Target, the phosphocarrier protein HPr from Peptococcaceae: MEREIIIKNRSGLHARPAAKLVAFAKGFAEKITLSKGEKSAPATSLLAILGLGISQGDKVKVAVEGEEAEQVLDQFAQFAEQLAQEEAR

Starting design, a 93-residue minibinder: HMTRRERREERLGDSLEIQLIGLRRLKADLERIAAAGPVPDPDDRLLMAIALEEFDELERVLEGAVQPPFRRVRRESRRHIRILRRIVERLRQ

Predicted complex (target, then binder):
């Protein structure tokens, strides 16, 4: 199950929002993978995510594997949007 | 007495050991920051907790990689140590 999202954080997916995303992803049994271009990272690895170099406006592919993949993808995408909204405040 | 290939592989192995030593020292820096008092920002506390987990995982990877093939591990771990150093510096302020 895959979906493309746009990262709206002004400084991209930097250390603080990335750490929050990692903590959220660890709550799921399903495997979540982020991709930018040809690079990919498990959503549970802070170092791998930061290595993707995700900037504001970047399109990031979110892939979820597992029994509840669509529901997990919906929750993950919603959480990522919330992170951008929190940073904008 | 060593061949060119053997010298290169030895230097790569030595580089990983140097990285492991540096990683352990950098982790100790973060632990000293944590011991100096509570980090006031809860988002920074979360970042610190997750970074400590990443230190532990990377240490396991480097300890296990004292055997070939060194090249991929060396390149990836060097990048990860650089990222961890930036996180530590952010938290040090």
């Amino acid at each position: 199950m895959e979906r493309e999202i746009i990262i709206k954080n002004r400084s991209g997916l930097h250390a603080r929002p990335a750490a929050k995303l990692v903590a959220f992803a660890k709550g799921f049994a399903e495997k979540i993978t982020l991709s930018k271009g040809e690079k990919s990272a498990p959503a549970t690895s802070l170092l791998a995510i930061l290595g993707l170099g995700i900037s504001q406006g970047d399109k990031v592919k979110v892939a979820v594997e597992g029994e509840e993949a669509e529901q997990v993808l919906d929750q993950f995408a919603q959480f990522a949007e919330q992170l951008a909204q929190e940073e904008a405040r | 007495h060593m061949t060119r290939r053997e010298r290169r592989e030895e230097r790569l192995g030595d580089s990983l050991e140097i990285q492991l030593i540096g990683l352990r020292r950098l982790k100790a820096d973060l632990e000293r920051i944590a011991a100096a008092g509570p980090v006031p920002d809860p988002d920074d506390r979360l970042l610190m907790a997750i970074a400590l987990e990443e230190f532990d995982e990377l240490e396991r990877v480097l300890e296990g990689a004292v055997q070939p093939p060194f090249r991929r591990v060396r390149r990836e771990s060097r990048r990860h140590i650089r990222i961890l150093r930036r996180i530590v510096e952010r938290l040090r302020q």

The site on HPr is mostly helical. Basic R16, K20 and K26 accompany a nonpolar surface of A15, A19, V22, A23, L46, L47, A48, L50 and G51, with T44 and S45 in a loop. The binder faces it with helices 2 and 3. Both chains have an L46 and an L47; mutations always refer to the binder. All structures and binding outcomes here are predictions, with no measurements behind them.

## Step 1: D43Y

Following D43Y, the binder is predicted to bind HPr far more weakly. D43, in helix 2, forms salt bridges with target R16 and K20. Tyrosine replaces that charge with a bulky neutral ring, probably explaining why the variant has no reliable docked position. The starting design remains the running best.

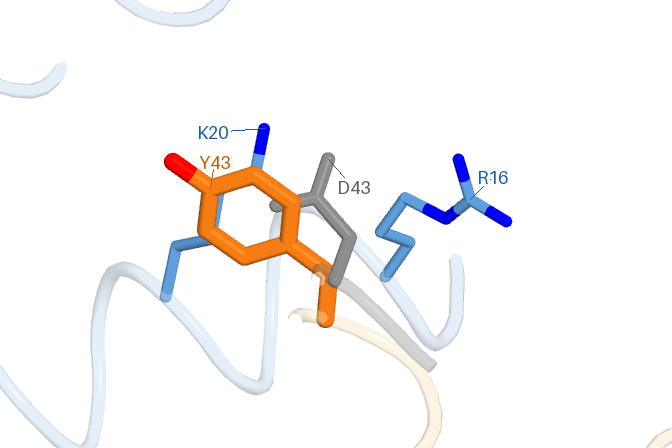
D43Y beside target R16 and K20, with the old side chain gray, the new one orange and target residues blue. These views use one predicted model apiece and draw its polar contacts as dashes; some don't hold up in repeat predictions, and the text doesn't count them.

## Step 2: E54W+I83F

E54W+I83F, when placed in the running best, shifts predicted binding very unfavorably. E54 in helix 2 hydrogen-bonds to the backbone of target L46 and lies against target L46 and L47, while I83 in helix 3 meets target L47 and L50. The variant cannot be placed with confidence. Crowding or a lost hydrogen bond could be responsible, but neither mutation is tested alone.

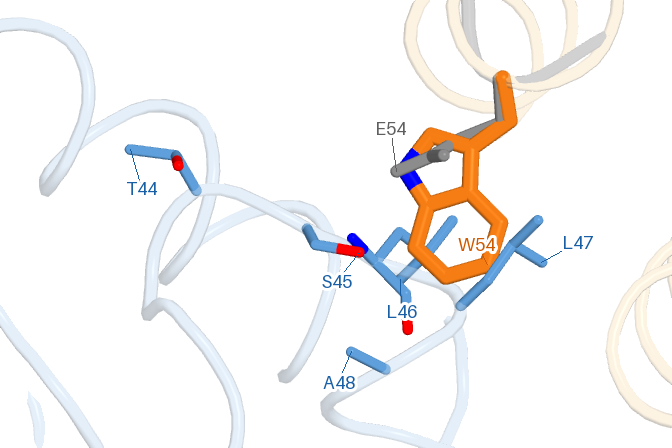
E54W, laid onto the earlier design's pose, near target T44 to A48.

## Step 3: L46Q+I83L

Per the model, binding after L46Q+I83L moves downward relative to the running best. Binder L46, in helix 2, rests against target K20 and A23; glutamine keeps only A23. L83 retains the partners of I83, while binder I50 loses touch with target A19. Thinner nonpolar packing along helix 2 is a plausible cause, though either mutation may contribute.

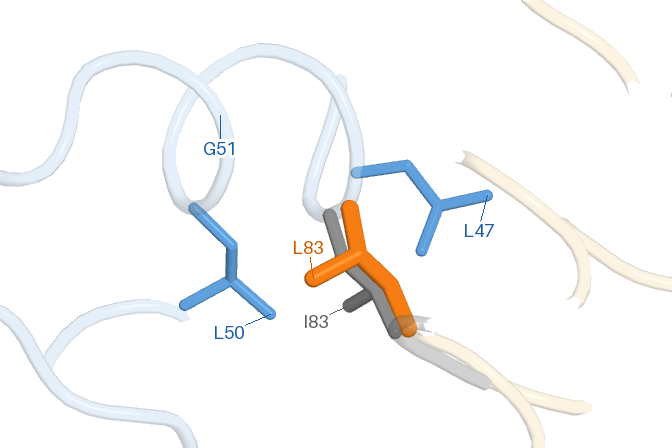
I83L with target L47, L50 and G51.

## Step 4: L47E+E54K

Note on L47E+E54K: it greatly weakens predicted affinity. Binder L47, in helix 2, covers target A15 and A19, whose methyl groups offer a glutamate no compensating charge. Lysine at 54 cannot accept a backbone hydrogen bond as glutamate can. Either could explain why no dependable complex emerges.

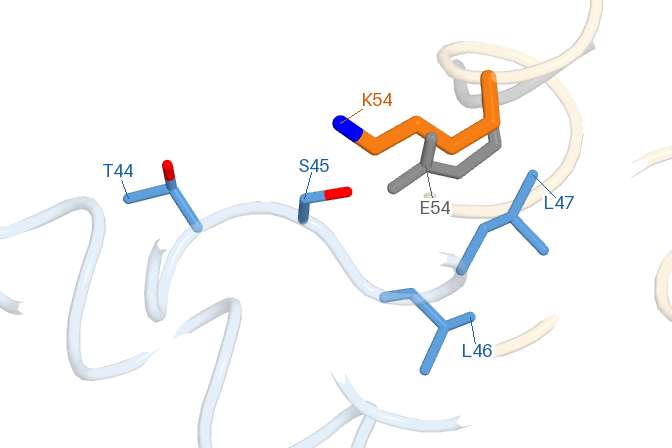
E54K with target T44, S45, L46 and L47.

## Step 5: D43E+E54N

Following D43E+E54N, the binder is expected to bind much more weakly, and its placement becomes uncertain. Position 43 keeps its charge but lengthens beside target R16 and K20. Position 54 becomes shorter and neutral opposite target L46. These polar contacts may need an exact reach, although the pair does not show which change matters.

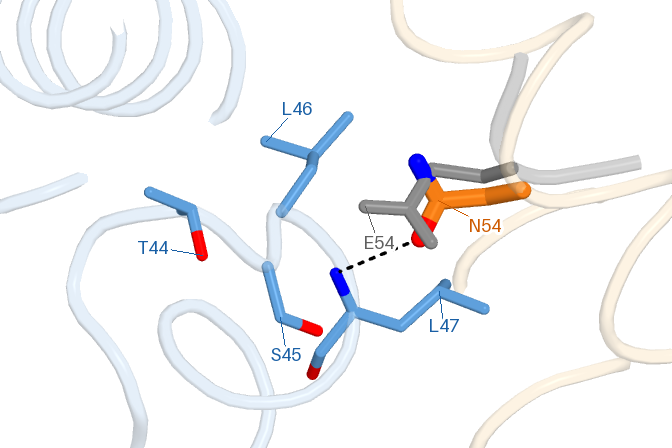
E54N beside the target stretch from T44 to L47.

## Step 6: L47F

Placed in the running best, L47F shifts computed binding sharply for the worse. Leucine fits against target A15 and A19, whereas phenylalanine yields no trustworthy binding arrangement. Small alanines let helices approach closely, so there may be too little room for a rigid ring.

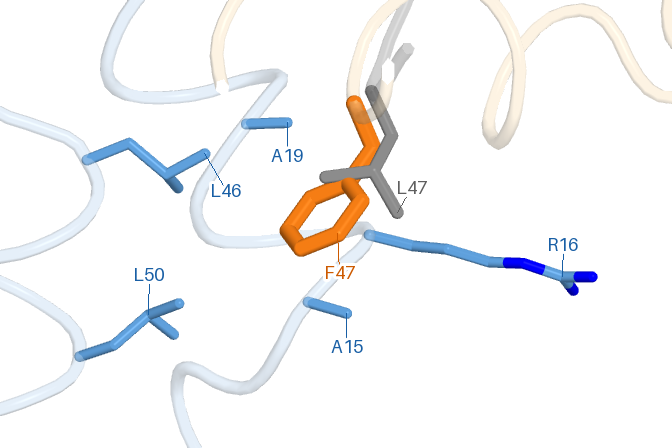
L47F among target A15, R16, A19, L46 and L50.

## Step 7: L46E+L84Y

Modelled binding after L46E+L84Y falls below that of the running best. E46 touches target K20 without forming a salt bridge and gives up target A23. In helix 3, Y84 meets target L47 as the leucine does. Elsewhere, binder E54 and H80 gain contact with target S45 and A48 respectively, and binder R79 nears the like-charged target K39. Lost nonpolar contact or repulsion may outweigh the gains, but the mutations' effects are not separated.

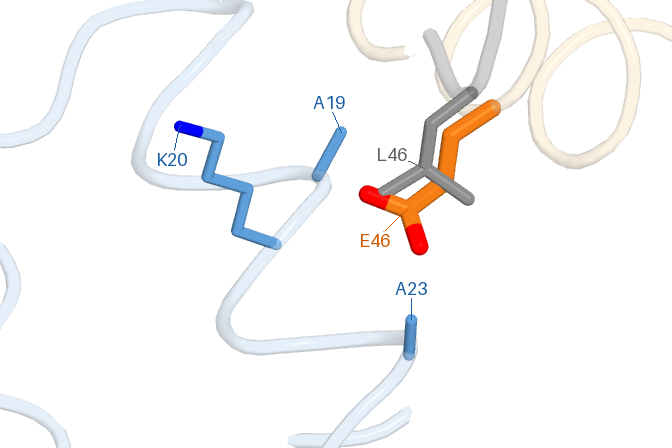
L46E facing target A19, K20 and A23.

## Step 8: L84I

L84I weakens predicted affinity for the target. Isoleucine still contacts target L47, and binder E54 adds a contact with target S45, so the contacts do not explain the decline.

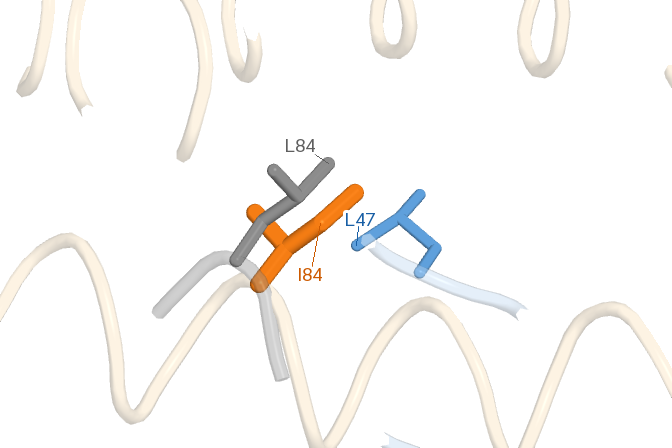
L84I next to target L47.

## Step 9: H80Y

Following H80Y, the binder is predicted to bind more strongly. Histidine at this helix 3 position touches target L47, while tyrosine reaches both L47 and A48. The larger ring probably covers this nonpolar patch more fully. H80Y is carried forward into the running best.

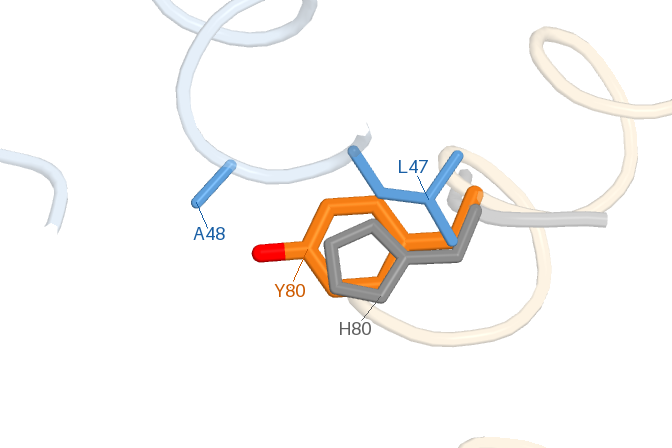
H80Y with target L47 and A48.

## Step 10: L47M

L47M, when placed in the running best, shifts modelled binding very unfavorably. Methionine keeps target A15 but trades A19 for R16, and binder E54 picks up target S45. Together with L47F, this suggests that being hydrophobic is not enough here and that leucine's branched shape matters.

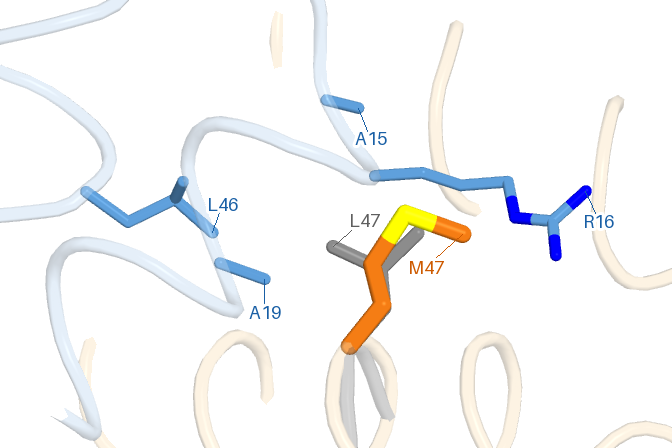
L47M among target A15, R16, A19 and L46.

## Step 11: D44W

Per the model, binding after D44W moves steeply downward. D44, in helix 2, forms a salt bridge with target R16; tryptophan merely leans on that arginine. Binder R90 also loses its contact with R16, separating two positive charges, but any relief apparently cannot make up for the missing ion pair.

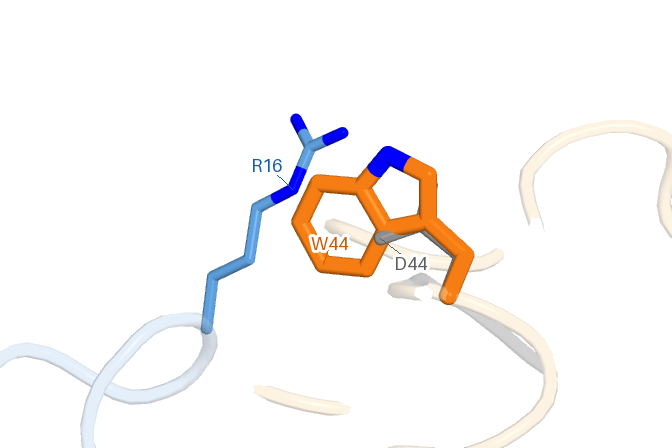
D44W beside target R16.

## Step 12: I50V+Y80F

Note on I50V+Y80F: it lowers predicted affinity. I50, in helix 2, contacts target A19, V22 and L46, and the smaller valine no longer reaches V22. Without the tyrosine hydroxyl, F80 keeps target L47 but loses A48. Both mutations trim the packing, and either may account for the result.

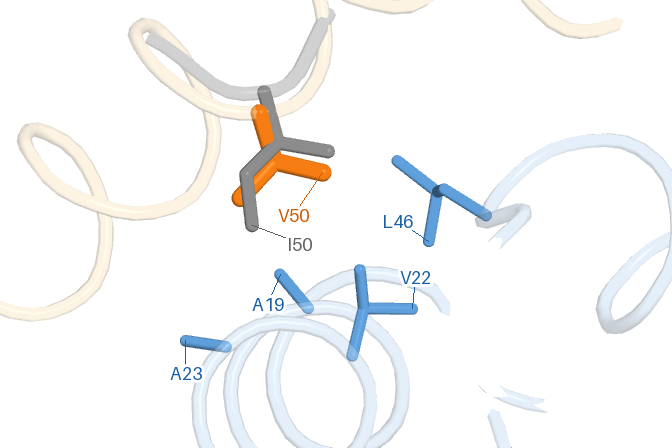
I50V with target A19, V22, A23 and L46.

## Step 13: E54Q+R79W

Following E54Q+R79W, the binder is expected to bind far more weakly. Q54 still lies against target L46 and L47 but lacks the backbone hydrogen bond. In the running best, R79 of helix 3 touches target G51, hydrogen-bonds to its backbone and sits near target K39; tryptophan makes no lasting target contact. The lost hydrogen bonds are plausible causes, though neither is isolated.

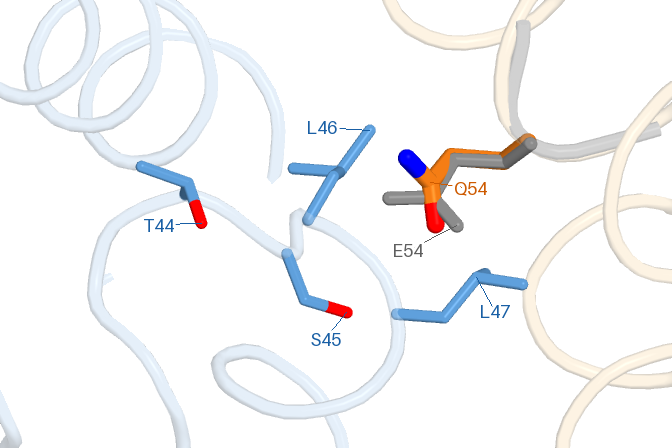
E54Q near target T44, S45, L46 and L47.

## Step 14: R90Q

R90Q, placed in the running best, leaves predicted binding about where it was. R90, in helix 3, rests against target R16 despite their shared charge, while glutamine only grazes target A15 and R16. Less repulsion may offset less packing. The mutation is not kept.

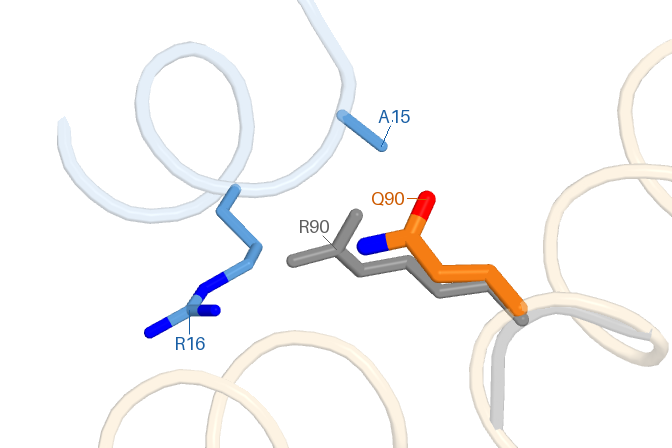
R90Q with target A15 and R16.

## Step 15: R71A+R79Q

Per the model, binding after R71A+R79Q moves upward relative to the running best. Position 71, in helix 3, has no persistent target contact with either side chain. Q79 only brushes target G51, giving up the hydrogen bond but removing a positive charge near target K39. Reduced repulsion from a basic site is a reasonable inference, with the credit unresolved between the two. Both are carried forward.

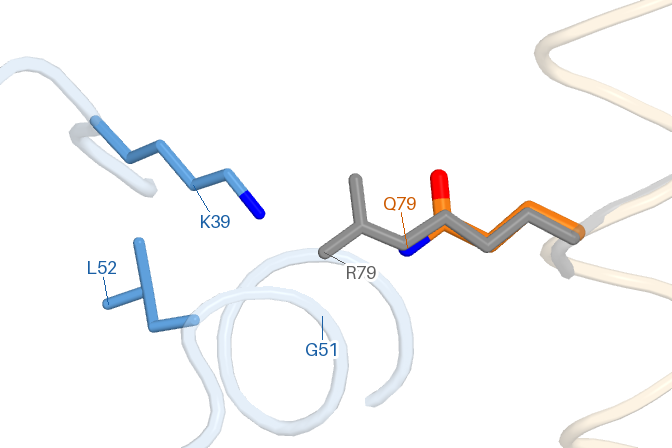
R79Q with target K39, G51 and L52.

## Step 16: G64N

G64N leaves computed affinity essentially as is. Neither glycine nor asparagine at this helix 2 position makes sustained contact with HPr, which fits the neutral outcome. The running best is unchanged.

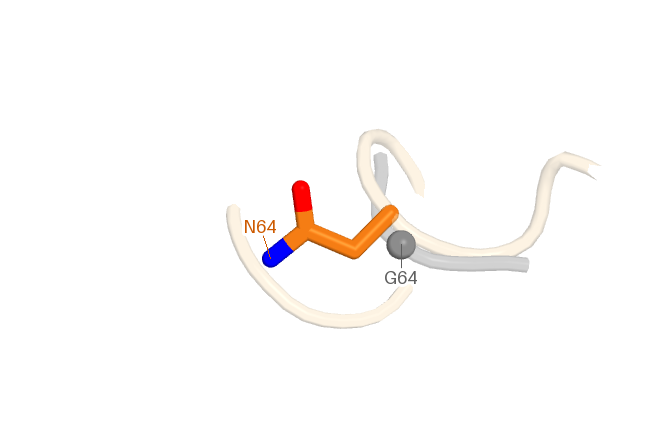
G64N, with no target residue close enough to be drawn.

## The final design and what the site favors

The best design overall carries R71A+R79Q+H80Y: HMTRRERREERLGDSLEIQLIGLRRLKADLERIAAAGPVPDPDDRLLMAIALEEFDELERVLEGAVQPPFARVRRESRQYIRILRRIVERLRQ

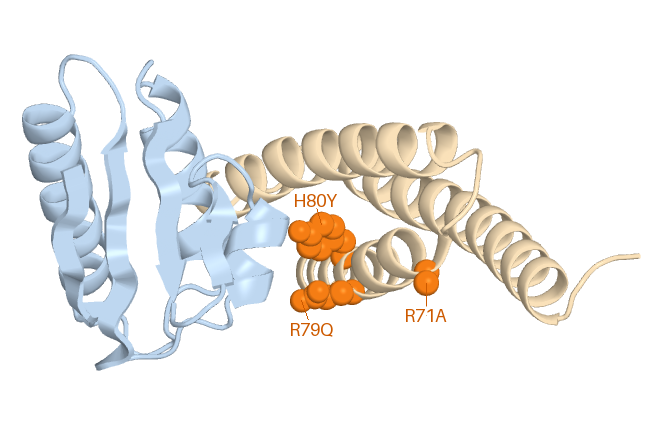
The final complex, with HPr pale blue, the binder pale orange and side chains that differ from the start as orange spheres.

This design is predicted to bind better than the start, and its interface is modelled with confidence.

The predictions favor acidic side chains opposite the target's basic ones. Binder D41, D43 and D44 pair with target R16, D43 also with target K20, and E53 with target K26, although D41 and E53 are never varied. Binder E54 supplies a hydrogen bond to the backbone of target L46. Every variant replacing it fares far worse in the model, always alongside a second mutation.

On the nonpolar surface, they favor closely fitting aliphatic side chains. The clearest case is binder L47 over target A15 and A19. Binder L84 is preferred to isoleucine, and paired mutations suggest keeping binder L46, I50 and I83. Tyrosine suits position 80, where it spans target L47 and A48.

The predictions argue against swapping binder D43 or D44 for aromatics, and against reshaping the interface leucines or making them polar. They also lean toward less positive charge on helix 3, with neutral residues at 71 and 79 favored as a pair.